# A nanobody against a BON domain-containing protein

The binder covers a patch of strands and adjoining loops on a BON domain-containing protein from the Rhizobium/Agrobacterium group. This surface mixes acidic, basic and hydrophobic side chains with exposed backbone.

Target sequence: MLGFPAFTGHDEPGRQGHSDAATRASVESALHAAADIEAGEITVSISGSYVILEGFVRRRADVERAIEIAEGVVGRGYVRGRLLRR

Starting nanobody: QVQLQESGGGLVQAGGSLRLSCAASGTISGISTAGWYRQAPGKEREFVATITSSGSTDYADSVKGRFTISRDNAKNTVYLQMNSLKPEDTAVYYCAVIDVDTEYTIGDNHYWGQGTQVTVSS

Backbone model:
Amino acid sequence: MLGFPAFTGHDEPGRQGHSDAATRASVESALHAAADIEAGEITVSISGSYVILEGFVRRRADVERAIEIAEGVVGRGYVRGRLLRR
Amino acid sequence: QVQLQESGGGLVQAGGSLRLSCAASGTISGISTAGWYRQAPGKEREFVATITSSGSTDYADSVKGRFTISRDNAKNTVYLQMNSLKPEDTAVYYCAVIDVDTEYTIGDNHYWGQGTQVTVSS
């Protein structure tokens, strides 16, 4: 349960700032576990209350899927995608 | 408005080197992810290299070990150092960048340069 309950229903940086490393790791794990995208080219970082996805994906649908997966971890609207596509 | 200006292309002999530059100007807040792409005549545009704001890089297999992407954030400029050039590297090279203020759910919000020609003769 570590890392996930702390973000559910919360968007204030102060309570979540102590778990930024756990959040990044959870998003990275979710992206790497997804069988329908190749996530090795995606870098995950935290900026304020947002998760930032940077890097490269092969297809347009992979941009949307990567954002969807990360939103599944941190909540809708808390992901910023800065991914270049083929 | 954001404008990207590529420079550094030209004619070079196989085995030679070139360094491409991509300078961003206008209303850009900063460069987040940037990349280089290339398009040879009669072919689709292909990925060459990308670099993130933290400096993480990725490369197409065909250029690994020969090309190096880098950035200078103070100049809003991205570079591609191309070594050990081959005739197969002949293409128009395009820079692409994402502004750090880009919203996520809006599809293709990156900017493209006009391209710079690289021609590698044998």
């Amino acid at each position: 349960m570590l890392g996930f309950p702390a973000f559910t229903g919360h968007d204030e940086p102060g309570r979540q700032g102590h778990s930024d490393a756990a959040t990044r790791a959870s998003v990275e794990s979710a992206l790497h576990a997804a069988a329908d995208i190749e996530a090795g080219e995606i870098t995950v970082s935290i900026s304020g209350s947002y998760v930032i996805l940077e890097g490269f994906v092969r297809r347009r649908a992979d941009v949307e899927r990567a954002i969807e997966i990360a939103e599944g971890v941190v909540g809708r609207g808390y992901v910023r995608g800065r991914l270049l596509r083929r | 408005q954001v404008q990207l200006q590529e420079s550094g292309g030209g004619l070079v002999q196989a085995g030679g080197s070139l360094r491409l530059s991509c300078a961003a100007s206008g209303t850009i807040s900063g460069i987040s992810t940037a990349g280089w792409y290339r398009q040879a005549p009669g072919k689709e545009r292909e990925f060459v290299a990308t670099i993130t704001s933290s400096g993480s890089t990725d490369y197409a297999d065909s250029v690994k070990g020969r090309f190096t992407i880098s950035r200078d954030n103070a100049k809003n400029t991205v570079y591609l150092q191309m070594n050990s050039l081959k005739p197969e590297d002949t293409a128009v090279y395009y820079c692409a960048v994402i502004d750090v203020d880009t919203e996520y759910t809006i599809g293709d919000n990156h900017y493209w340069g006009q391209g710079t020609q690289v021609t590698v003769s044998s």

All structures and outcomes here come from computation, not measurement. Numbering runs sequentially along each chain, without an antibody numbering scheme. Each trial alters the template, the best design so far. Substitutions are always in the binder, and the contact partners named are the target's.

## CDR2 and CDR3 on the target surface

Problem 1. In CDR2, Ser56 only grazes target Thr43, while Asp101 in CDR3 has no steady partner. Is Ser56Arg + Asp101Ser predicted to weaken or strengthen the association?

Solution. It does neither, and the template stays. Arg56 hydrogen-bonds to target Thr43 and the Gly40 backbone, and Ser101 stays unengaged. Binder Ile106 gains packing on target Glu64, but binder Asp108 loses packing on target Arg85, so gains and losses may cancel.

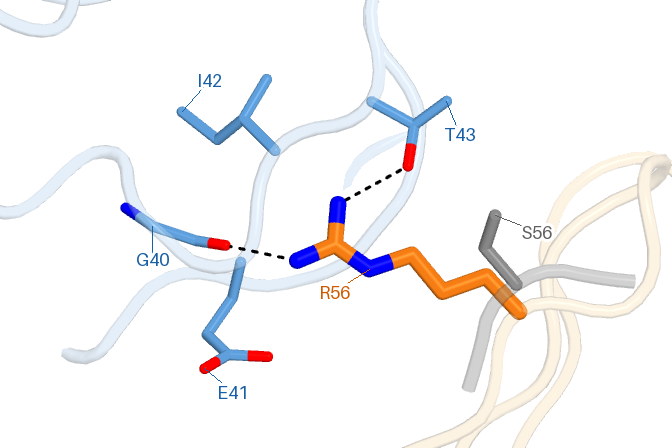
Ser56Arg near target Gly40, Glu41 and Thr43, with the old side chain gray, the new one orange and target residues blue. Here and below, any dashes link polar atoms that lie close in one sampled model; the text goes by what most predictions agree on, which may be fewer bonds.

Problem 2. Thr52 in CDR2 rests on target Glu54, and Gly107 in CDR3 makes no lasting contact. What is the predicted verdict on Thr52Ile + Gly107Asp: a help, a hindrance or neither?

Solution. Neither, really, so both are dropped. Ile52 packs against target Thr43 as well as Glu54, and Asp107 forms a salt bridge with target Arg60. Why these additions bring no clear gain is unexplained.

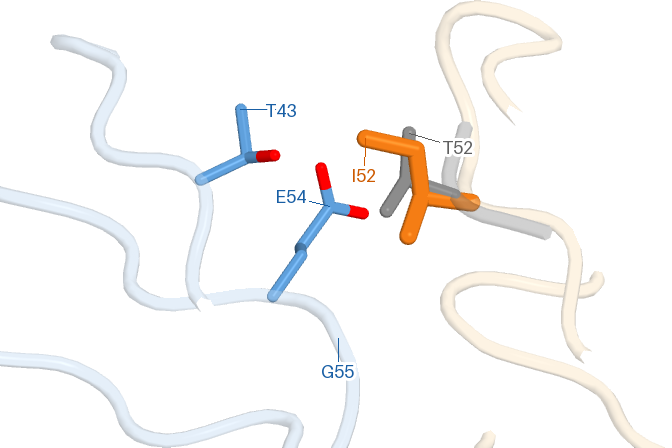
Thr52Ile beside target Thr43, Glu54 and Gly55.

Problem 3. In CDR2, Thr50 packs on target Phe56 and Thr52 on Glu54, while Thr105 in CDR3 has no steady partner. Weaker or stronger in the prediction: the binder with Thr50Tyr + Thr52Ile + Thr105Glu?

Solution. Stronger, and all three enter the template. Tyr50 lies against target Glu41, Gly55 and Phe56, hydrogen-bonding to the side chain and backbone of Glu41. Ile52 adds target Thr43, Glu105 pairs backbone to backbone with target Gly81, and binder Ala96 loses its packing on Leu84. A ring with a polar tip plausibly suits this mixed patch, though the credit cannot be divided.

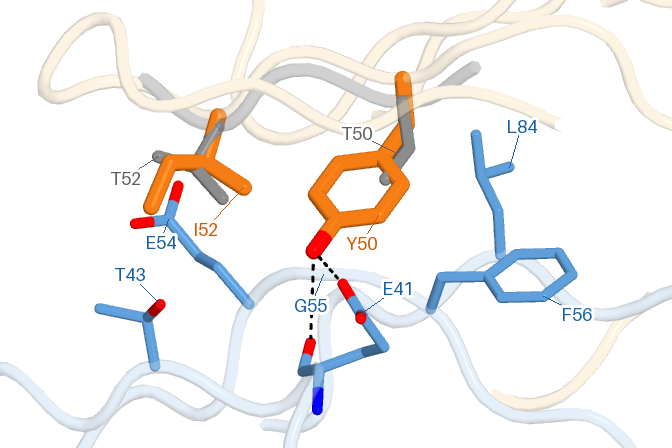
Thr50Tyr + Thr52Ile among target Glu41, Thr43, Glu54, Gly55 and Phe56.

Problem 4. In CDR3, Glu105 holds that backbone bond to target Gly81, and His110 packs on target Leu84. Does Glu105Thr + His110Ala weaken or strengthen the modelled association?

Solution. It does neither, and the template is unchanged. Thr105 merely brushes target Ile67 and Ala110 hardly reaches Leu84, while binder Ile106 settles on target Glu64. Neither original side chain seems essential here.

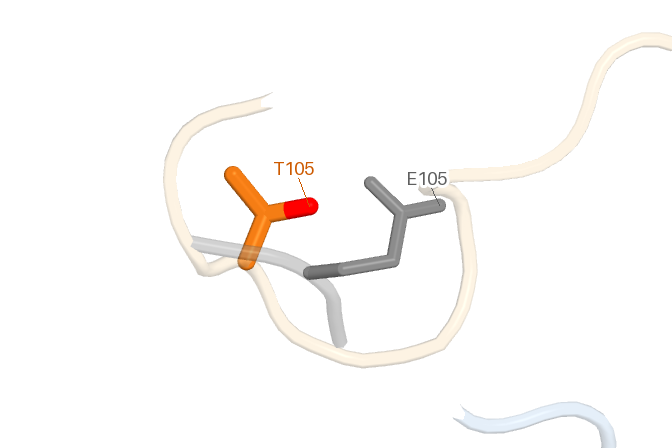
Glu105Thr, with the old binder laid onto the new pose and no target residue close enough to be drawn.

## Around target Glu41, Phe56 and Arg60

Problem 5. Asp58 in CDR2 sits near the like-charged target Glu41, and Gly107 has no steady partner. Is Asp58Asn + Gly107Asp a predicted help, a hindrance or neither?

Solution. A help, and both are carried forward. Asn58 hydrogen-bonds to target Glu41, and Asp107 makes a salt bridge with target Arg60. Replacing repulsion with a similarly sized hydrogen-bond donor is the likelier reason, since Gly107Asp brought no gain in trial 2, although its companions differed there.

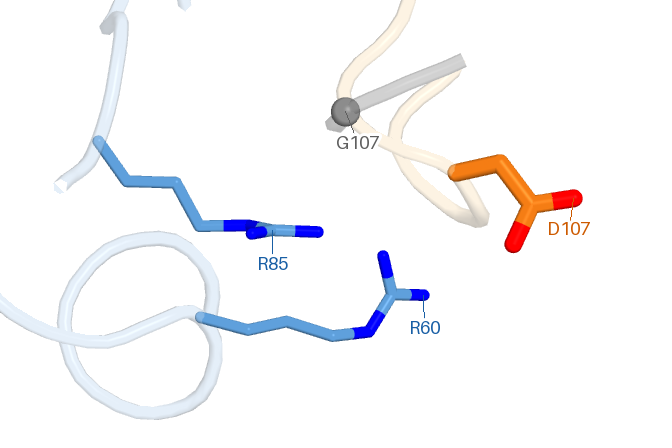
Gly107Asp with target Arg60 and Arg85.

Problem 6. Binder Tyr50 bonds to target Glu41 and covers Gly55 and Phe56, while the backbone of Val100 in CDR3 bonds to target Arg82. Is the binder with Tyr50Thr + Val100Ala predicted to be weaker or stronger?

Solution. Neither, so the template stands. Thr50 keeps only target Phe56, and Ala100 scarcely meets Arg82. Other binder residues may compensate: the Asp101 backbone bonds to target Arg82, Ala96 packs on Leu84, and Thr102 packs on the target's own Tyr50.

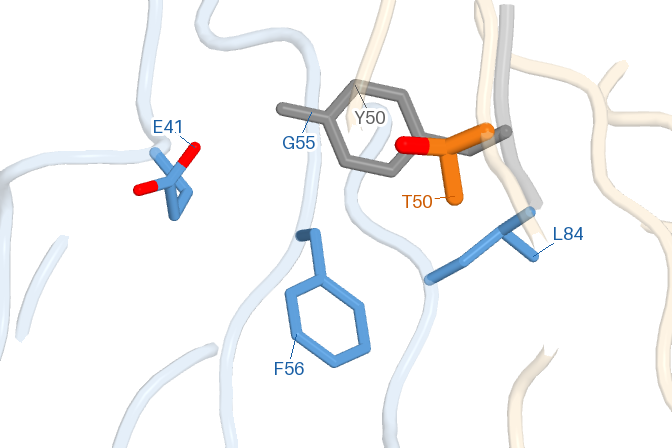
Tyr50Thr near target Glu41, Gly55 and Phe56.

Problem 7. Binder Tyr50 still bonds to target Glu41, and Asp108 in CDR3 forms salt bridges with target Arg60 and Arg85. Does Tyr50Phe + Asp108Met weaken or strengthen the computed association?

Solution. It weakens it greatly, and both are discarded. Phe50 keeps target Gly55 and Phe56 but loses Glu41. Met108 trades the salt bridges for packing on target Val63, and binder Asp99 loses its backbone bond to Arg82. Since trial 6 tolerates losing the tyrosine, the missing charge is a reasonable but unproven suspect.

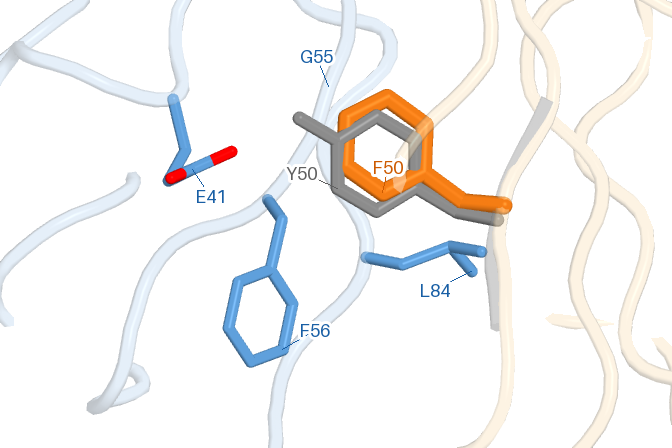
Tyr50Phe near target Glu41, Gly55 and Phe56.

Problem 8. Asn58 hydrogen-bonds to target Glu41, and the Val100 backbone to target Arg82. What verdict does the prediction give Asn58Arg + Val100Gln: help, hindrance or neither?

Solution. Neither, and the template holds. Arg58 packs on target Glu41 and forms a salt bridge with it, while Gln100 only skims Arg82. The binder's Asp101 and Thr102 backbones bond to target Arg82 and Arg80 respectively, but framework Tyr37 loses packing on Arg85. With repulsion already gone, a positive charge may add little.

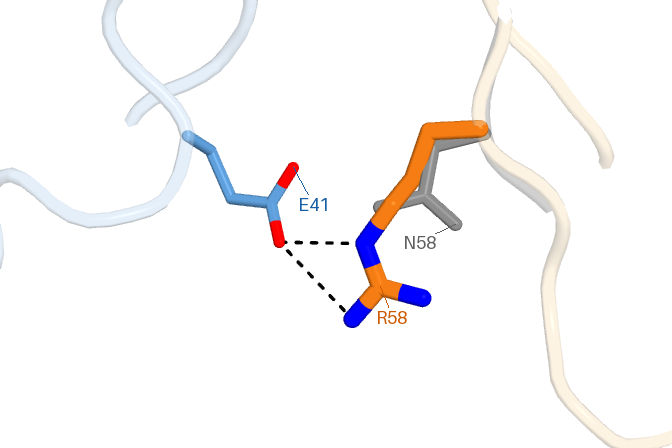
Asn58Arg beside target Glu41.

## The Arg82 strand and the Glu54 patch

Problem 9. Ser56 has no steady contact, and Ile98 in CDR3 lies across target Arg82, Leu83 and Leu84. Weaker or stronger, as modelled: the binder with Ser56Arg + Ile98His?

Solution. Stronger, and this becomes the template. Arg56 again bonds to target Thr43 and the Gly40 backbone. His98 preserves the packing and adds a hydrogen bond to the Leu83 backbone. Binder Asn58 now packs on target Glu41, and the Tyr104 backbone bonds to Arg82. Histidine probably suits a strand offering both packing and free backbone groups, though its effect is not isolated.

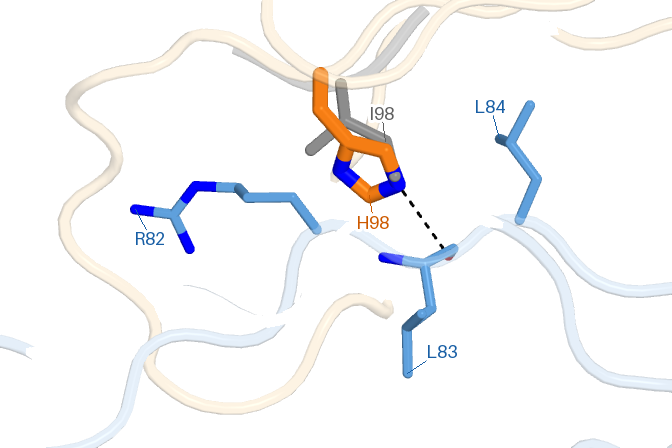
Ile98His against target Arg82, Leu83 and Leu84.

Problem 10. Ser32 in CDR1 bonds to target Glu54 and touches Arg82, while Asn58 bonds to and packs on Glu41. Is Ser32Ile + Asn58Pro expected to weaken or strengthen the association?

Solution. It weakens it severely, and the template stays. No reliable bound arrangement emerges, so new contacts cannot be described. Both substitutions remove a hydrogen-bond donor facing a glutamate, and proline may also distort the binder's backbone.

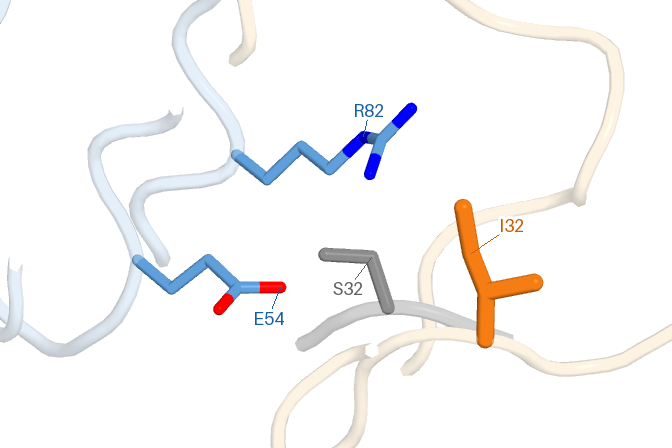
Ser32Ile with target Glu54 and Arg82.

Problem 11. Arg56 bonds to target Gly40 and Thr43, His98 spans Arg82 to Leu84, and Asp107 now packs on Arg82. Is Arg56Asn + His98Gln + Asp107Tyr computed to be a help, a hindrance or neither?

Solution. A major hindrance, so none is kept. Asn56 has no steady partner, Gln98 keeps the bond to target Leu83 but loses Leu84, and Tyr107 only grazes Val63, Ile67 and Gly81. Binder Tyr104 and Glu105 lose their backbone bonds, and Asn58 its packing. The damage may be cumulative.

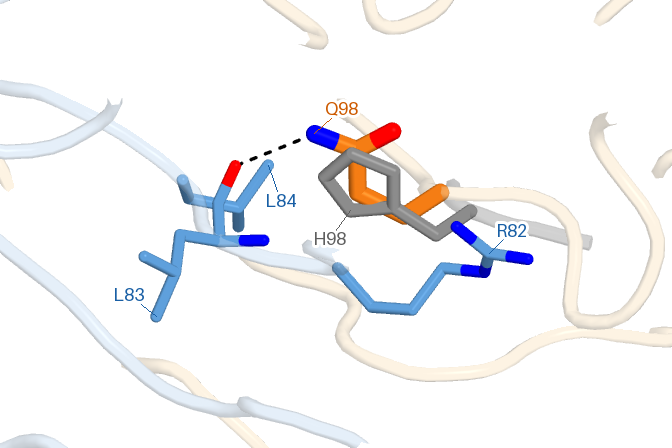
His98Gln beside target Arg82, Leu83 and Leu84.

Problem 12. In CDR3, Ala96 hardly reaches target Leu84, and Thr102 packs on Arg82. Weaker or stronger in the model: the binder with Ala96Thr + Thr102Ser?

Solution. Neither, leaving the template as it is. Thr96 packs on target Leu84, and Ser102 swaps packing for a backbone bond to Arg82. These small exchanges appear to matter little.

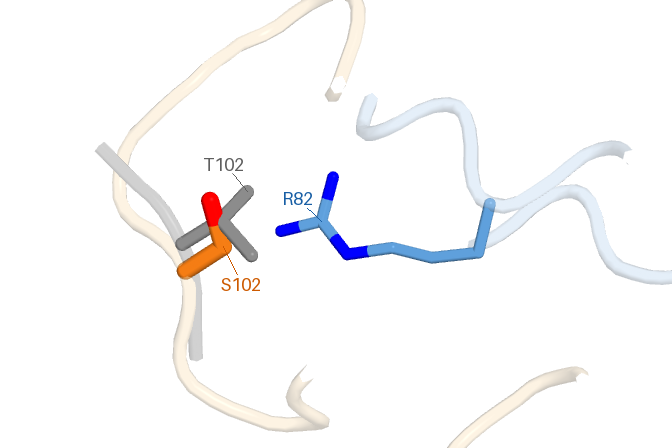
Thr102Ser beside target Arg82.

Problem 13. Binder Tyr50 engages target Glu41, Gly55 and Phe56, and Ile52 packs on Thr43 and Glu54. Does Tyr50Thr + Ile52Asp weaken or strengthen the predicted association?

Solution. It weakens it sharply, and both are dropped. Thr50 packs only on target Leu84, while Asp52 bonds to Thr43 and lies against Glu54. Nearby, binder Phe47 gains target Arg86 and Asn58 gains Phe56. Because Tyr50Thr is tolerated in trial 6, on an earlier template, placing an acid against Glu54 is the likelier cause.

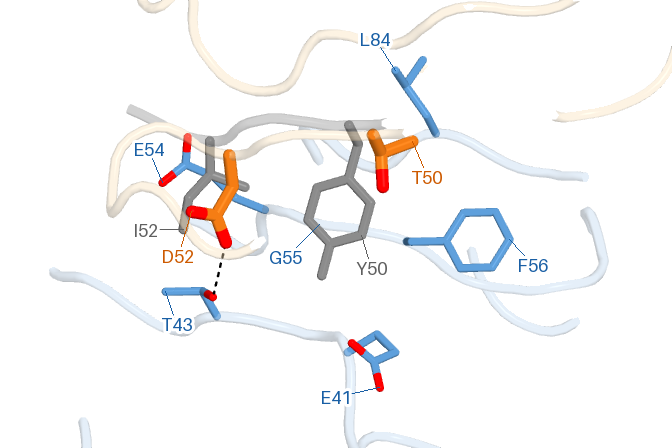
Tyr50Thr + Ile52Asp among target Glu41, Thr43, Glu54, Phe56 and Leu84.

## The loops around target Arg82 and Leu84

Problem 14. Thr33 in CDR1 bonds to the backbones of target Gly55 and Arg82 and packs on Gly55 and Leu84. Asn58 engages Glu41, and the Tyr104 backbone bonds to Arg82. What is the modelled verdict on Thr33Met + Asn58Asp + Tyr104Ala: help, hindrance or neither?

Solution. A large hindrance, and the template remains. The complex cannot be placed with confidence. Methionine lacks threonine's hydroxyl and may crowd the site, while Asp58 would restore the like charge near target Glu41, but no single cause is established.

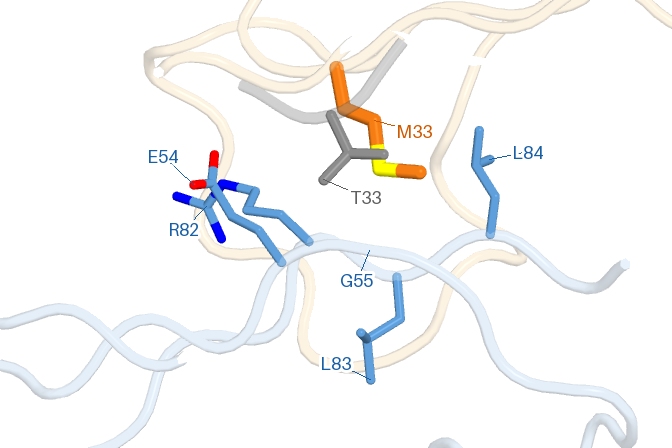
Thr33Met near target Gly55, Arg82 and Leu84.

Problem 15. In CDR3, Ile106 packs on target Glu64 and Ile67, and His110 on Leu84. Weaker or stronger by prediction: the binder with Ile106Val + His110Pro?

Solution. Stronger, and both join the template. Val106 only brushes target Arg82, while Pro110 keeps Leu84. The binder's Asp101 and Thr102 backbones bond to target Arg82 and Arg80 respectively, and Thr102 packs on target Tyr50. Binder Glu105 leaves the like-charged target Glu71, though it loses its Gly81 bond and Asp108 loses its Arg60 salt bridge. Relieved repulsion and a stiffer loop could explain the gain.

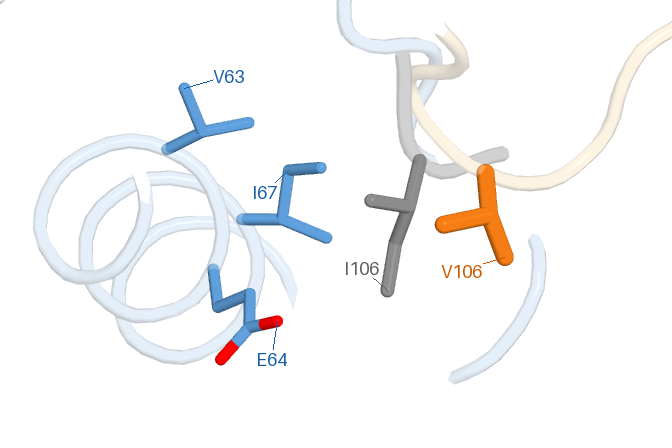
Ile106Val with target Val63, Glu64 and Ile67.

Problem 16. Ser53 in CDR2 bonds to target Glu54 through side chain and backbone, and Glu105 now packs on Arg80 and bonds to it through its backbone. Does Ser53Ala + Glu105Asp weaken or strengthen the computed association?

Solution. It does neither, and the template is retained. Ala53 keeps the backbone bond, suggesting the hydroxyl is dispensable. The binder's Asp105 and Asp107 backbones bond to target Arg82, and Val106 packs on Arg80, while framework Arg45 approaches the like-charged target Arg85.

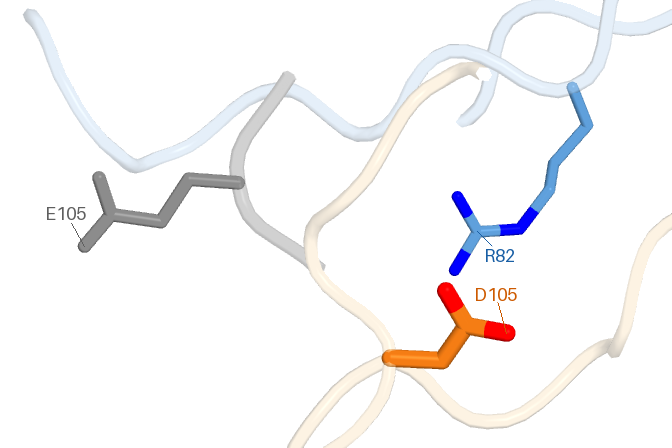
Glu105Asp near target Arg82, with the old binder laid onto the new pose.

## What this target wants from a binder

The best design comes from trial 15 and carries Thr50Tyr + Thr52Ile + Ser56Arg + Asp58Asn + Ile98His + Thr105Glu + Ile106Val + Gly107Asp + His110Pro. Its interface is modelled with confidence, and its predicted binding is far better than the starting nanobody's.

Final sequence: QVQLQESGGGLVQAGGSLRLSCAASGTISGISTAGWYRQAPGKEREFVAYIISSGRTNYADSVKGRFTISRDNAKNTVYLQMNSLKPEDTAVYYCAVHDVDTEYEVDDNPYWGQGTQVTVSS

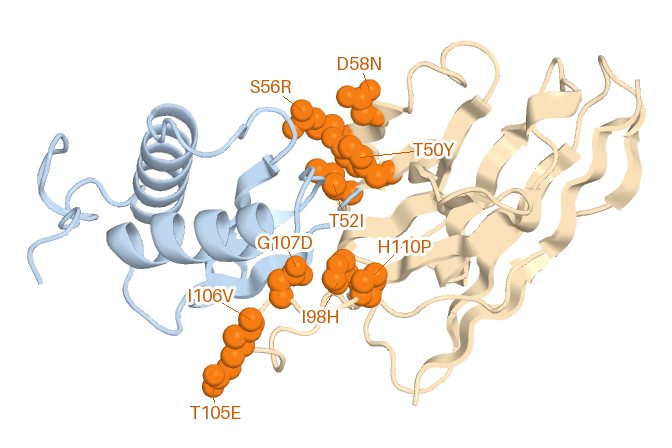
The final complex, with the target pale blue, the binder pale orange and side chains that differ from the start as orange spheres.

Around target Glu41, Thr43 and Glu54, the predictions favor a CDR2 with hydrogen-bond donors and uncharged packing: tyrosine at 50, isoleucine at 52, arginine at 56 and asparagine or arginine at 58. The tyrosine can give way to threonine in at least one setting. Small, polar Ser32 and Thr33 in CDR1 persist throughout, as do framework Tyr37 and Phe47, which meet target Arg85 and Phe56.

Along target Arg80 to Leu84, the predictions favor histidine at binder position 98, proline at 110 and a CDR3 that bonds through its backbone, with some freedom in the side chains at 100, 102 and 105.

They disfavor acids at binder positions 52 and 58, and combinations that put larger hydrophobic residues at 32 or 33, proline at 58 or methionine in place of Asp108. Because every trial combines substitutions, these preferences remain inferences.